The target is an archaeal PUA domain-containing protein.

Target sequence: MRFREPTSKEIEEIKKHISIPKNKIILIGERKRKEVFITTPQVYGLLNKLKKEVYSVGVLIGEFKRGRFLLGLGGMVFSKNKRVVVNDKAEQLVLYGRDVFPKSIIHKPELKFGEKCIIVNKKNEAIGIGKVNKDKIINLLDLGWYLRRGG

Starting minibinder sequence: EKLKLGAMEINNKLIVKMKKGDKSQTLVFDLDDLDNIEVVGSKGDIDFEDVQEVIEIVKEVYR

Structure prediction before any mutation:
């Protein structure tokens, strides 16, 4: 797969949906689909030096379809969605695919039933995407999934 | 088949995914000490020589 830097127009479209952290860069992977990845300069530099074929760089955050950026579930960690801070025990459980229960929440903003939120640890690092359901937050995507599928 | 790589940095870990034909490997590197990068996870069926080559390069380059 080929990776390239986005054009100014592509960046403008992406920024309508997410905030790009200072230490992150965007790359476009083009094959059948125009996929959008967010990564660090360090990871990109490593992959360039390895001189092997690269199929994925960082996190897939969405794709371009018919000239419009479509935000994927992985890209929501960089969106304006509200953040729910969980304790260390809940972080571990979320990374194993479990839901978040009320007593594990250190800080929760006002959220509506069914509203998607970013699940973060005490360091404000994203660990997943959740959906509010009455008493708990349903785990829609957790970043531990990548670690478990590593085998 | 040629070795294909994917990588991502998350929560101060570097995750490297390797693919070669039907075989795959996932490596997890701890980035807490860049002078002493350690492999804290390795799972898969890629040949040892290929896995070790990638580990050595990561430790050399990712500083």
């Amino acid at each position: 797969m080929r990776f390239r830097e986005p054009t100014s127009k592509e960046i403008e479209e992406i920024k309508k949906h997410i905030s790009i952290p200072k230490n992150k860069i965007i790359l476009i992977g083009e094959r059948k689909r125009k996929e959008v990845f967010i990564t660090t300069p360090q990871v990109y530099g490593l992959l360039n030096k390895l001189k092997k074929e690269v199929y994925s760089v960082g996190v897939l955050i969405g794709e371009f379809k018919r000239g419009r950026f479509l935000l994927g579930l992985g890209g929501m960690v960089f969106s304006k969605n509200k953040r729910v801070v969980v304790n260390d025990k809940a972080e571990q459980l979320v990374l194993y695919g479990r839901d978040v229960f009320p007593k594990s929440i250190i800080h929760k903003p006002e959220l509506k039933f069914g509203e998607k939120c970013i699940i973060v640890n005490k360091k404000n690092e994203a660990i997943g995407i959740g959906k509010v359901n009455k008493d708990k937050i349903i785990n829609l995507l957790d970043l531990g999934w990548y670690l478990r599928r590593g085998g | 088949e040629k070795l294909k790589l994917g990588a991502m940095e998350i929560n101060n870990k570097l995750i490297v995914k390797m693919k070669k034909g039907d075989k795959s490997q996932t490596l997890v590197f701890d980035l807490d000490d860049l002078d002493n990068i350690e492999v804290v996870g390795s799972k898969g069926d890629i040949d040892f020589e290929d896995v070790q080559e990638v580990i050595e390069i990561v430790k050399e380059v990712y500083r």

All structures and changes in binding described here are computed predictions, not measurements.

## Variant 1: positions 3, 9 and 62

With L3→A, E9→Q and Y62→V, the binder scores below the starting design. Q9, on its first strand, gains a hydrogen bond to target T40, which E9 only grazed. The loop residue at position 3 makes little contact either way. On the binder's helix, Y62 lay against target Q42 and L46, while the shorter valine reaches only Q42. That lost packing may outweigh the new bond, but the three mutations can't be separated.

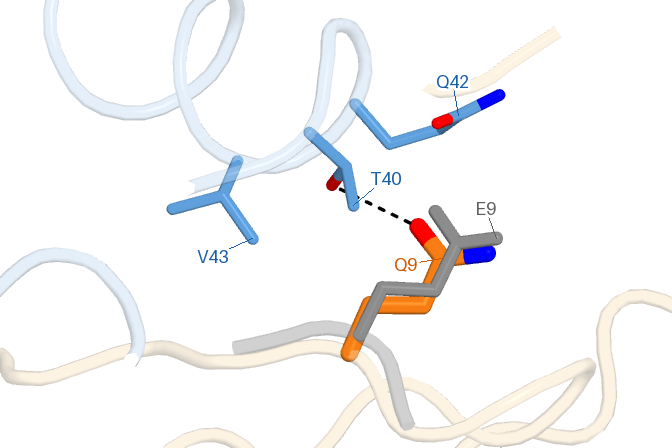
E9→Q near target T40, Q42 and V43, with the old side chain in gray, the new one in orange and target residues in blue. These views use one predicted model apiece and draw its polar contacts as dashes; the description keeps to bonds found in a majority of the models.

## Variant 2: position 8

M8→E scores below the starting design. M8, on the first strand, rests against target G58 and Y146, and glutamate keeps only G58. Binder I10 and I15 also lose their contacts with target L143 and L147. A charged group probably fits poorly on this hydrophobic patch.

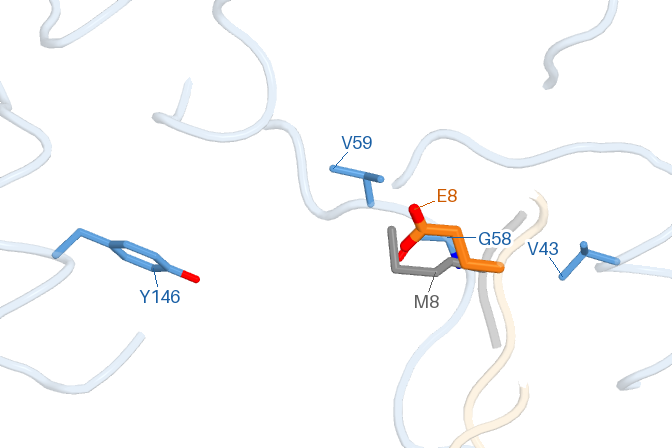
M8→E with target V43, G58, V59 and Y146.

## Variant 3: position 19

The K19→E variant also scores below the start. Both residues, on the binder's second strand, lie against target Y55, and glutamate adds a hydrogen bond to it. Meanwhile binder T26 loses its bond to the backbone of target G150. The contacts don't clearly explain the drop, but an extra hydrogen bond evidently doesn't guarantee a gain.

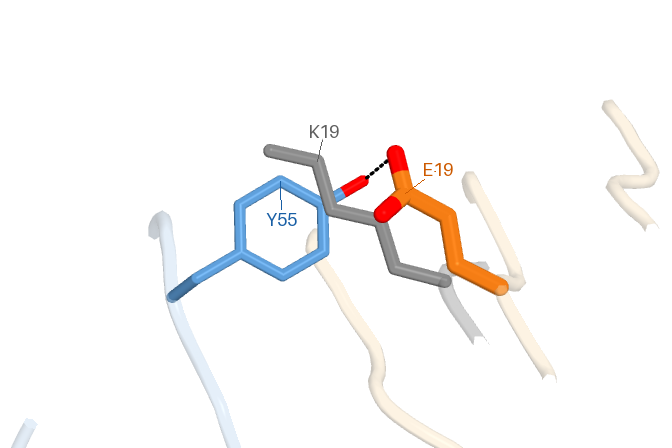
K19→E beside target Y55.

## Variant 4: positions 9, 19 and 28

Together, E9→H, K19→W and V28→M score far below the starting design. Originally E9 brushed target K24, T40 and V43, K19 lay on target Y55, and V28, on the third strand, touched target L147. The variant has no reliable predicted pose. Added bulk could be the trouble, though no single mutation can be blamed.

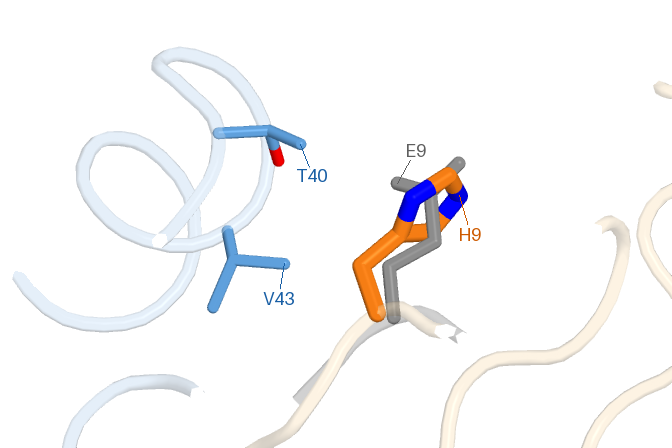
E9→H near target T40 and V43, with the variant laid onto the earlier design's pose.

## Variant 5: position 4

K4→H scores below the start. K4 sits against target E53, where the binder's first strand pairs with the target's backbone. Lysine's flexible, positive side chain plausibly suits that acidic neighbor better than a mostly neutral ring does. With histidine the binder's placement is uncertain, so this remains an inference.

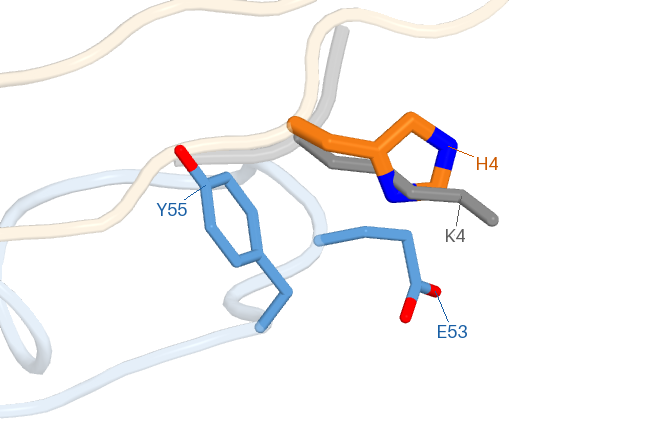
K4→H with target E53 and Y55.

## Variant 6: position 6

Here G6→W scores below the starting design. G6 only skims target Y55 and S56, but it lies between binder L5 and A7, which make backbone hydrogen bonds to target E53, Y55, S56 and G58. The variant yields no trustworthy pose, perhaps because a large ring crowds this close pairing.

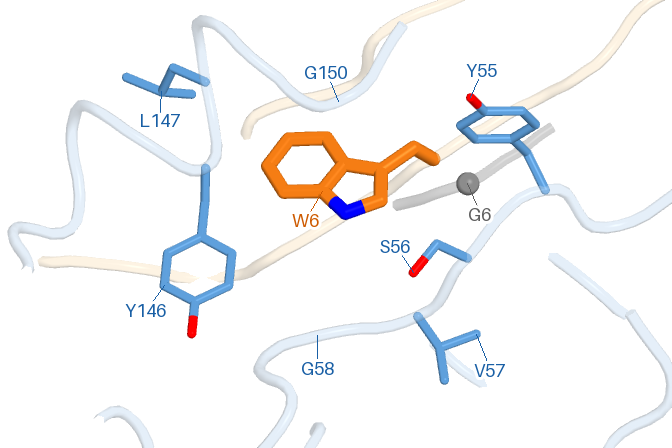
G6→W among target Y55, S56, V57, G58, Y146, L147 and G150.

## Variant 7: positions 3, 5 and 9

The combination L3→F, L5→M and E9→K scores about level with the start and isn't kept. F3 settles against target K52, which leucine hardly reached. M5 preserves both L5's packing on target L50 and K52 and its backbone bonds, while K9 only brushes target V43. These swaps seem tolerated, although gains and losses could be cancelling.

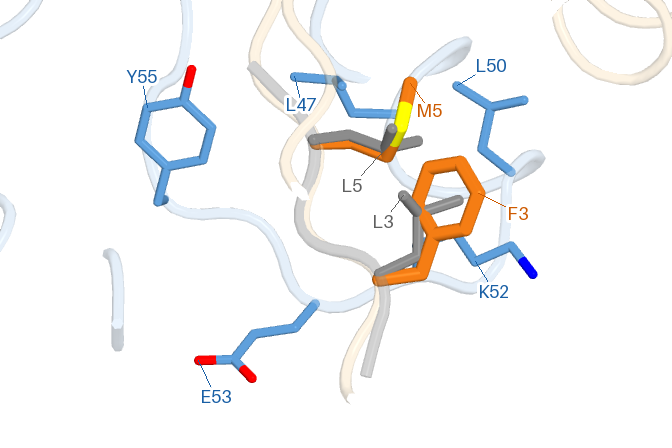
L5→M and L3→F with target L47, L50, K52, E53 and Y55.

## Variant 8: position 17

K17→M scores far above the starting design and becomes the best design so far. On the second strand, K17 had only glancing contact with target Y55, R149 and G150. Methionine's contacts are just as light, with Y146 replacing R149, so they don't explain so large a gain. It may help to remove a positive charge near target R149 and put a nonpolar chain beside the tyrosines.

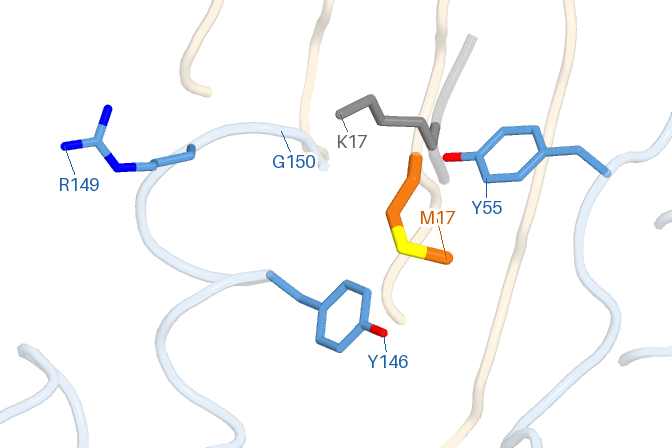
K17→M with target Y55, Y146, R149 and G150.

## Variant 9: position 6

On this new background, G6→L scores far below the best design so far. The glycine lies near target L47, Y55 and S56, and with leucine no dependable pose emerges. Since aromatic and aliphatic replacements both lose ground, the likely reason is a lack of room. A residue with little contact can still matter by being small.

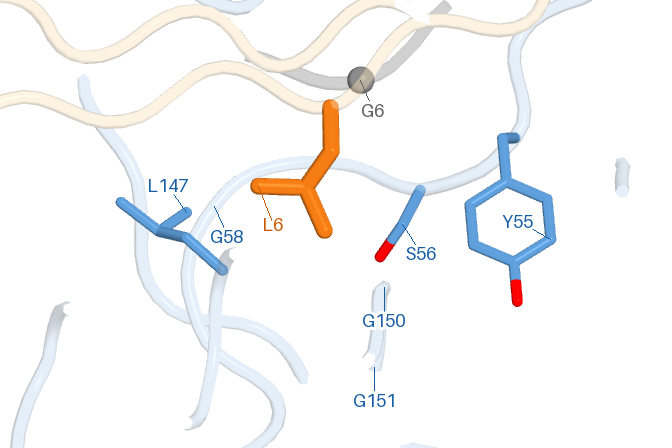
G6→L among target Y55, S56, G58, L147, G150 and G151.

## Variant 10: position 53

The binder's E53→L scores above the best design so far and is carried forward. This helix glutamate only grazed target K52, whereas leucine packs against target L50, a more natural partner for a nonpolar side chain. The first strand gains too: L3 meets target K52, L5 meets target L47, and E9 hydrogen-bonds to target T40. The benefit may therefore come partly from how the whole binder sits.

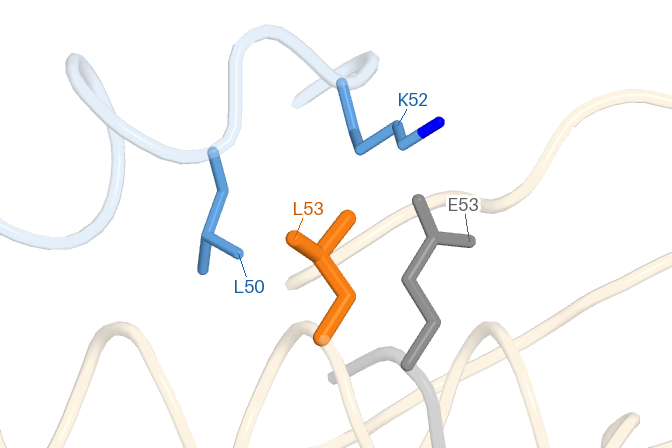
Binder E53→L with target L50 and K52.

## Variant 11: positions 8, 50 and 57

With M8→V, D50→Y and I57→T, the variant scores above the best design so far, and all three are kept. V8 retains methionine's contacts with target G58 and Y146, and valine generally suits strands. On the helix, D50 had no steady partner, while Y50 rests on target K52 and hydrogen-bonds to the backbone of target L50. T57 touches target L46, K49 and L50, as isoleucine did, though binder L53 loses its contact with target L50. The tyrosine is the most visible addition, but the credit belongs to the set.

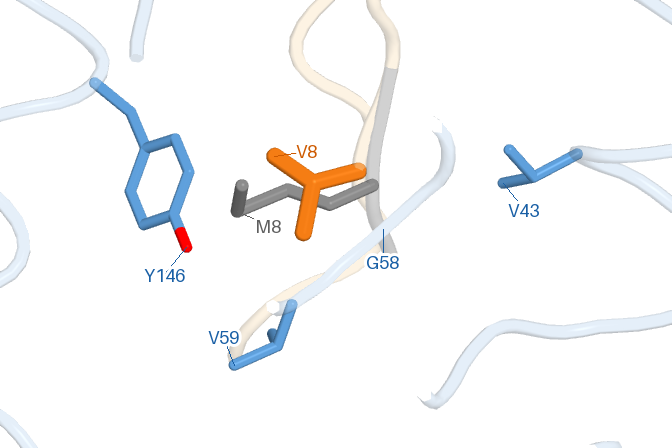
M8→V with target V43, G58, V59 and Y146.

## Variant 12: position 15

I15→N scores below the best design so far. From the second strand, I15 covers target Y146 and L147, and asparagine holds only L147. Binder M17 also loses its packing on Y146, and binder N11 loses a hydrogen bond to the backbone of target A126. A polar amide is probably a poor cover for these hydrophobic side chains.

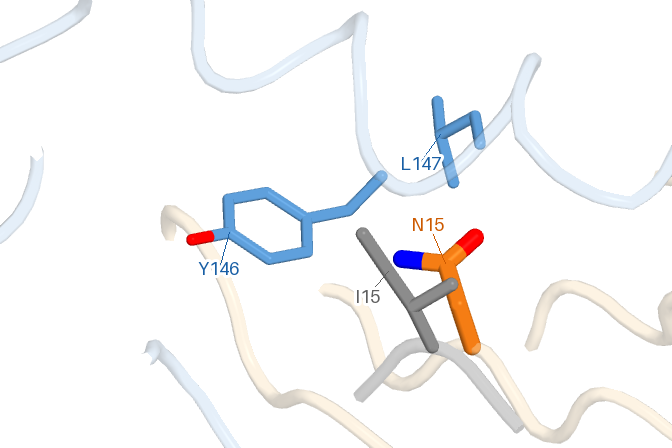
I15→N with target Y146 and L147.

## Variant 13: position 10

The I10→K variant scores far below the best design so far. I10, on the first strand, nestles against target L143 and Y146, while lysine finds no stable contact. Its neighbors suffer as well: V8 leaves target Y146, and N11 leaves target E125 and A126. This suggests that isoleucine anchors this end of the strand in a spot unsuited to a charge.

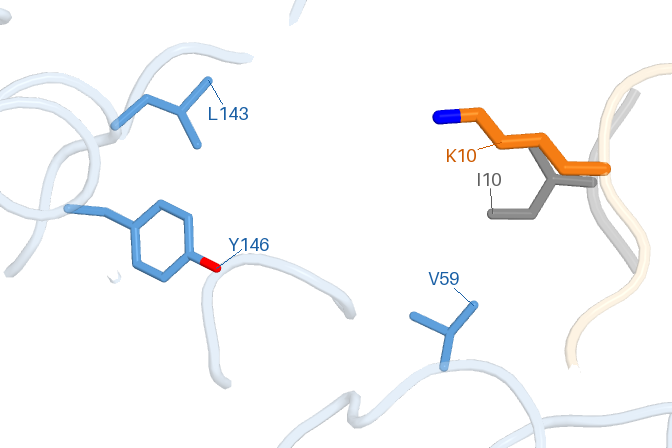
I10→K with target V59, L143 and Y146.

## Variant 14: positions 8, 10 and 54

Combining V8→W, I10→Y and V54→M scores far below the best design so far. W8 adds target L147 to valine's contacts, and helix residue 54 touches target L50 either way. Y10 trades target L143 and Y146 for L95, I127 and a hydrogen bond to E91, while binder N11 again loses target E125 and A126. The new contacts may be poor compensation for the old fit, though the cause can't be pinned on one mutation.

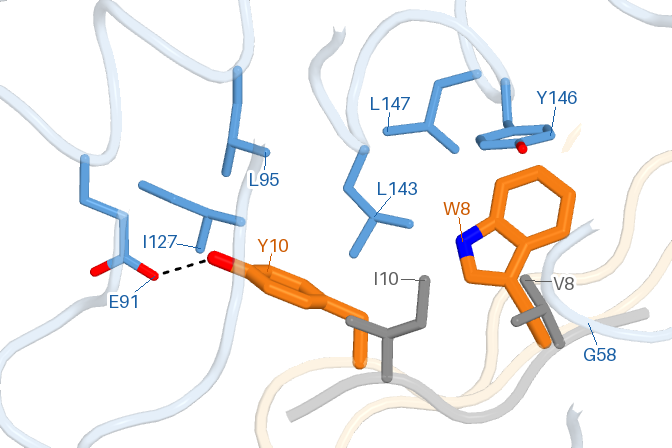
I10→Y and V8→W with target G58, E91, L95, I127, L143, Y146 and L147.

## Variant 15: position 62

Y62→K scores far below the best design so far. Both side chains touch target Q42 from the end of the helix, so the direct contact explains little. Elsewhere, binder V61 loses target Q42, E9 loses target V43, and Y50 loses its hydrogen bond. The ring may help seat the helix, which would also fit the drop in the earlier variant containing Y62→V.

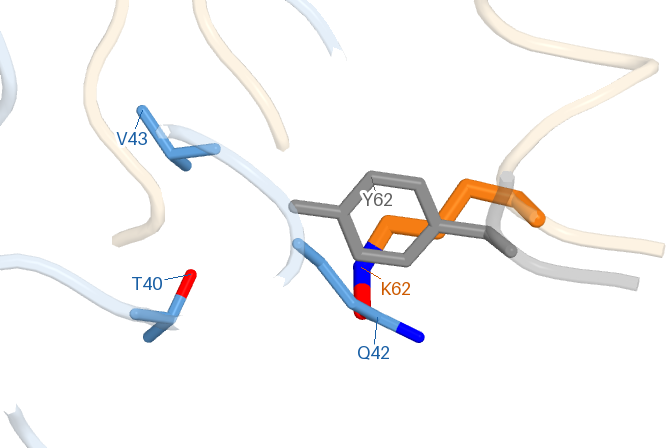
Y62→K with target T40, Q42 and V43.

## Variant 16: position 57

T57→A scores about the same as the best design so far, which keeps threonine. Alanine still touches target K49 and L50 but no longer reaches L46. Binder Y50 loses its target contacts, while binder L53 regains target L50 and E60 meets target K49. The helix seems able to trade contacts here, so Y50's hydrogen bond may not be essential.

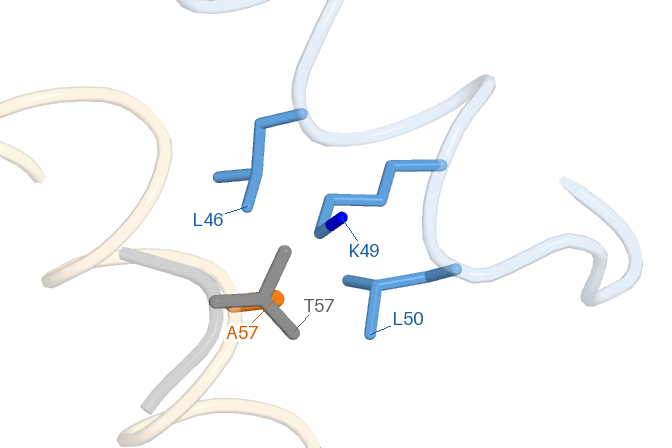
T57→A with target L46, K49 and L50.

## Variant 17: position 9

E9→P scores far below the best design so far. E9 hydrogen-bonds to target T40 and lies against target V43, whereas the proline variant can't be placed with confidence. Variants with glutamine or lysine here kept a pose, so proline probably costs more than a side-chain contact. It lacks a backbone NH and restricts the chain's shape, which could distort the first strand.

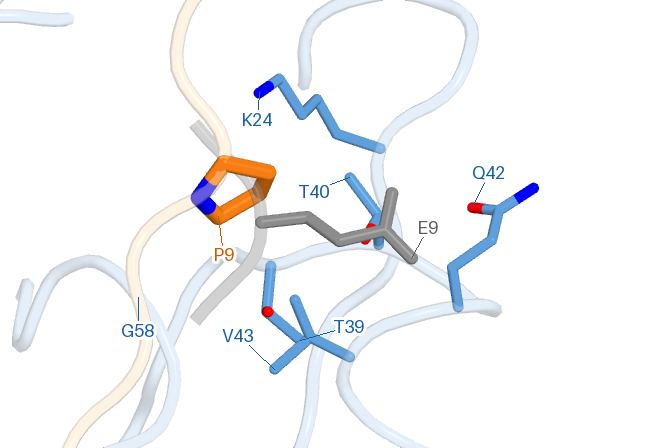
E9→P with target K24, T39, T40, Q42, V43 and G58.

## What the predictions favor

The best design overall is variant 11, carrying M8→V, K17→M, D50→Y, E53→L and I57→T. It scores far above the start, and its predicted interface is confident.

Its sequence: EKLKLGAVEINNKLIVMMKKGDKSQTLVFDLDDLDNIEVVGSKGDIDFEYVQLVIETVKEVYR

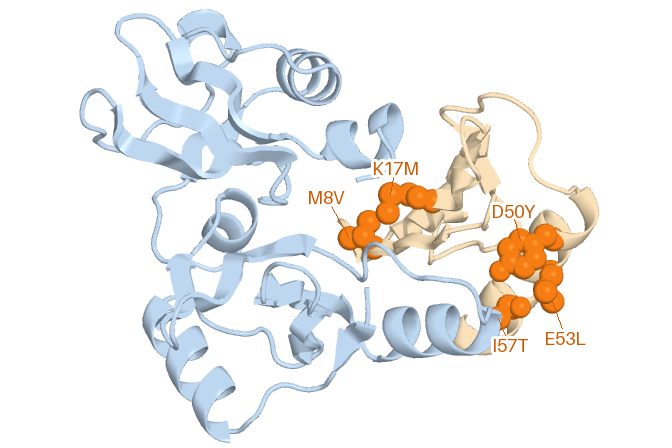
The whole complex, with the target in pale blue, the binder in pale orange and the side chains that differ from the start as orange spheres.

The predictions favor a binder strand that pairs, through L5 and A7, with the backbone of target E53, Y55, S56 and G58. Keep glycine at binder position 6, avoid proline at 9, and retain lysine at 4 and 19, beside target E53 and Y55.

Target L143, Y146 and L147 call for moderately sized nonpolar side chains: valine or methionine at binder position 8, isoleucine at 10 and 15, and methionine at 17, the largest predicted gain from a single mutation. Charged or polar replacements at 8, 10 and 15 score lower, as does the variant with large aromatics at 8 and 10.

The binder's helix covers target Q42, L46, K49 and L50, using V54, V58 and V61 among others. The predictions prefer leucine to glutamate at binder position 53 and tyrosine at 62, while 57 tolerates a small residue and Y50 is supported only as part of a group. Avoid giving up hydrophobic packing just to add a hydrogen bond, since several variants gain such a bond and still score lower.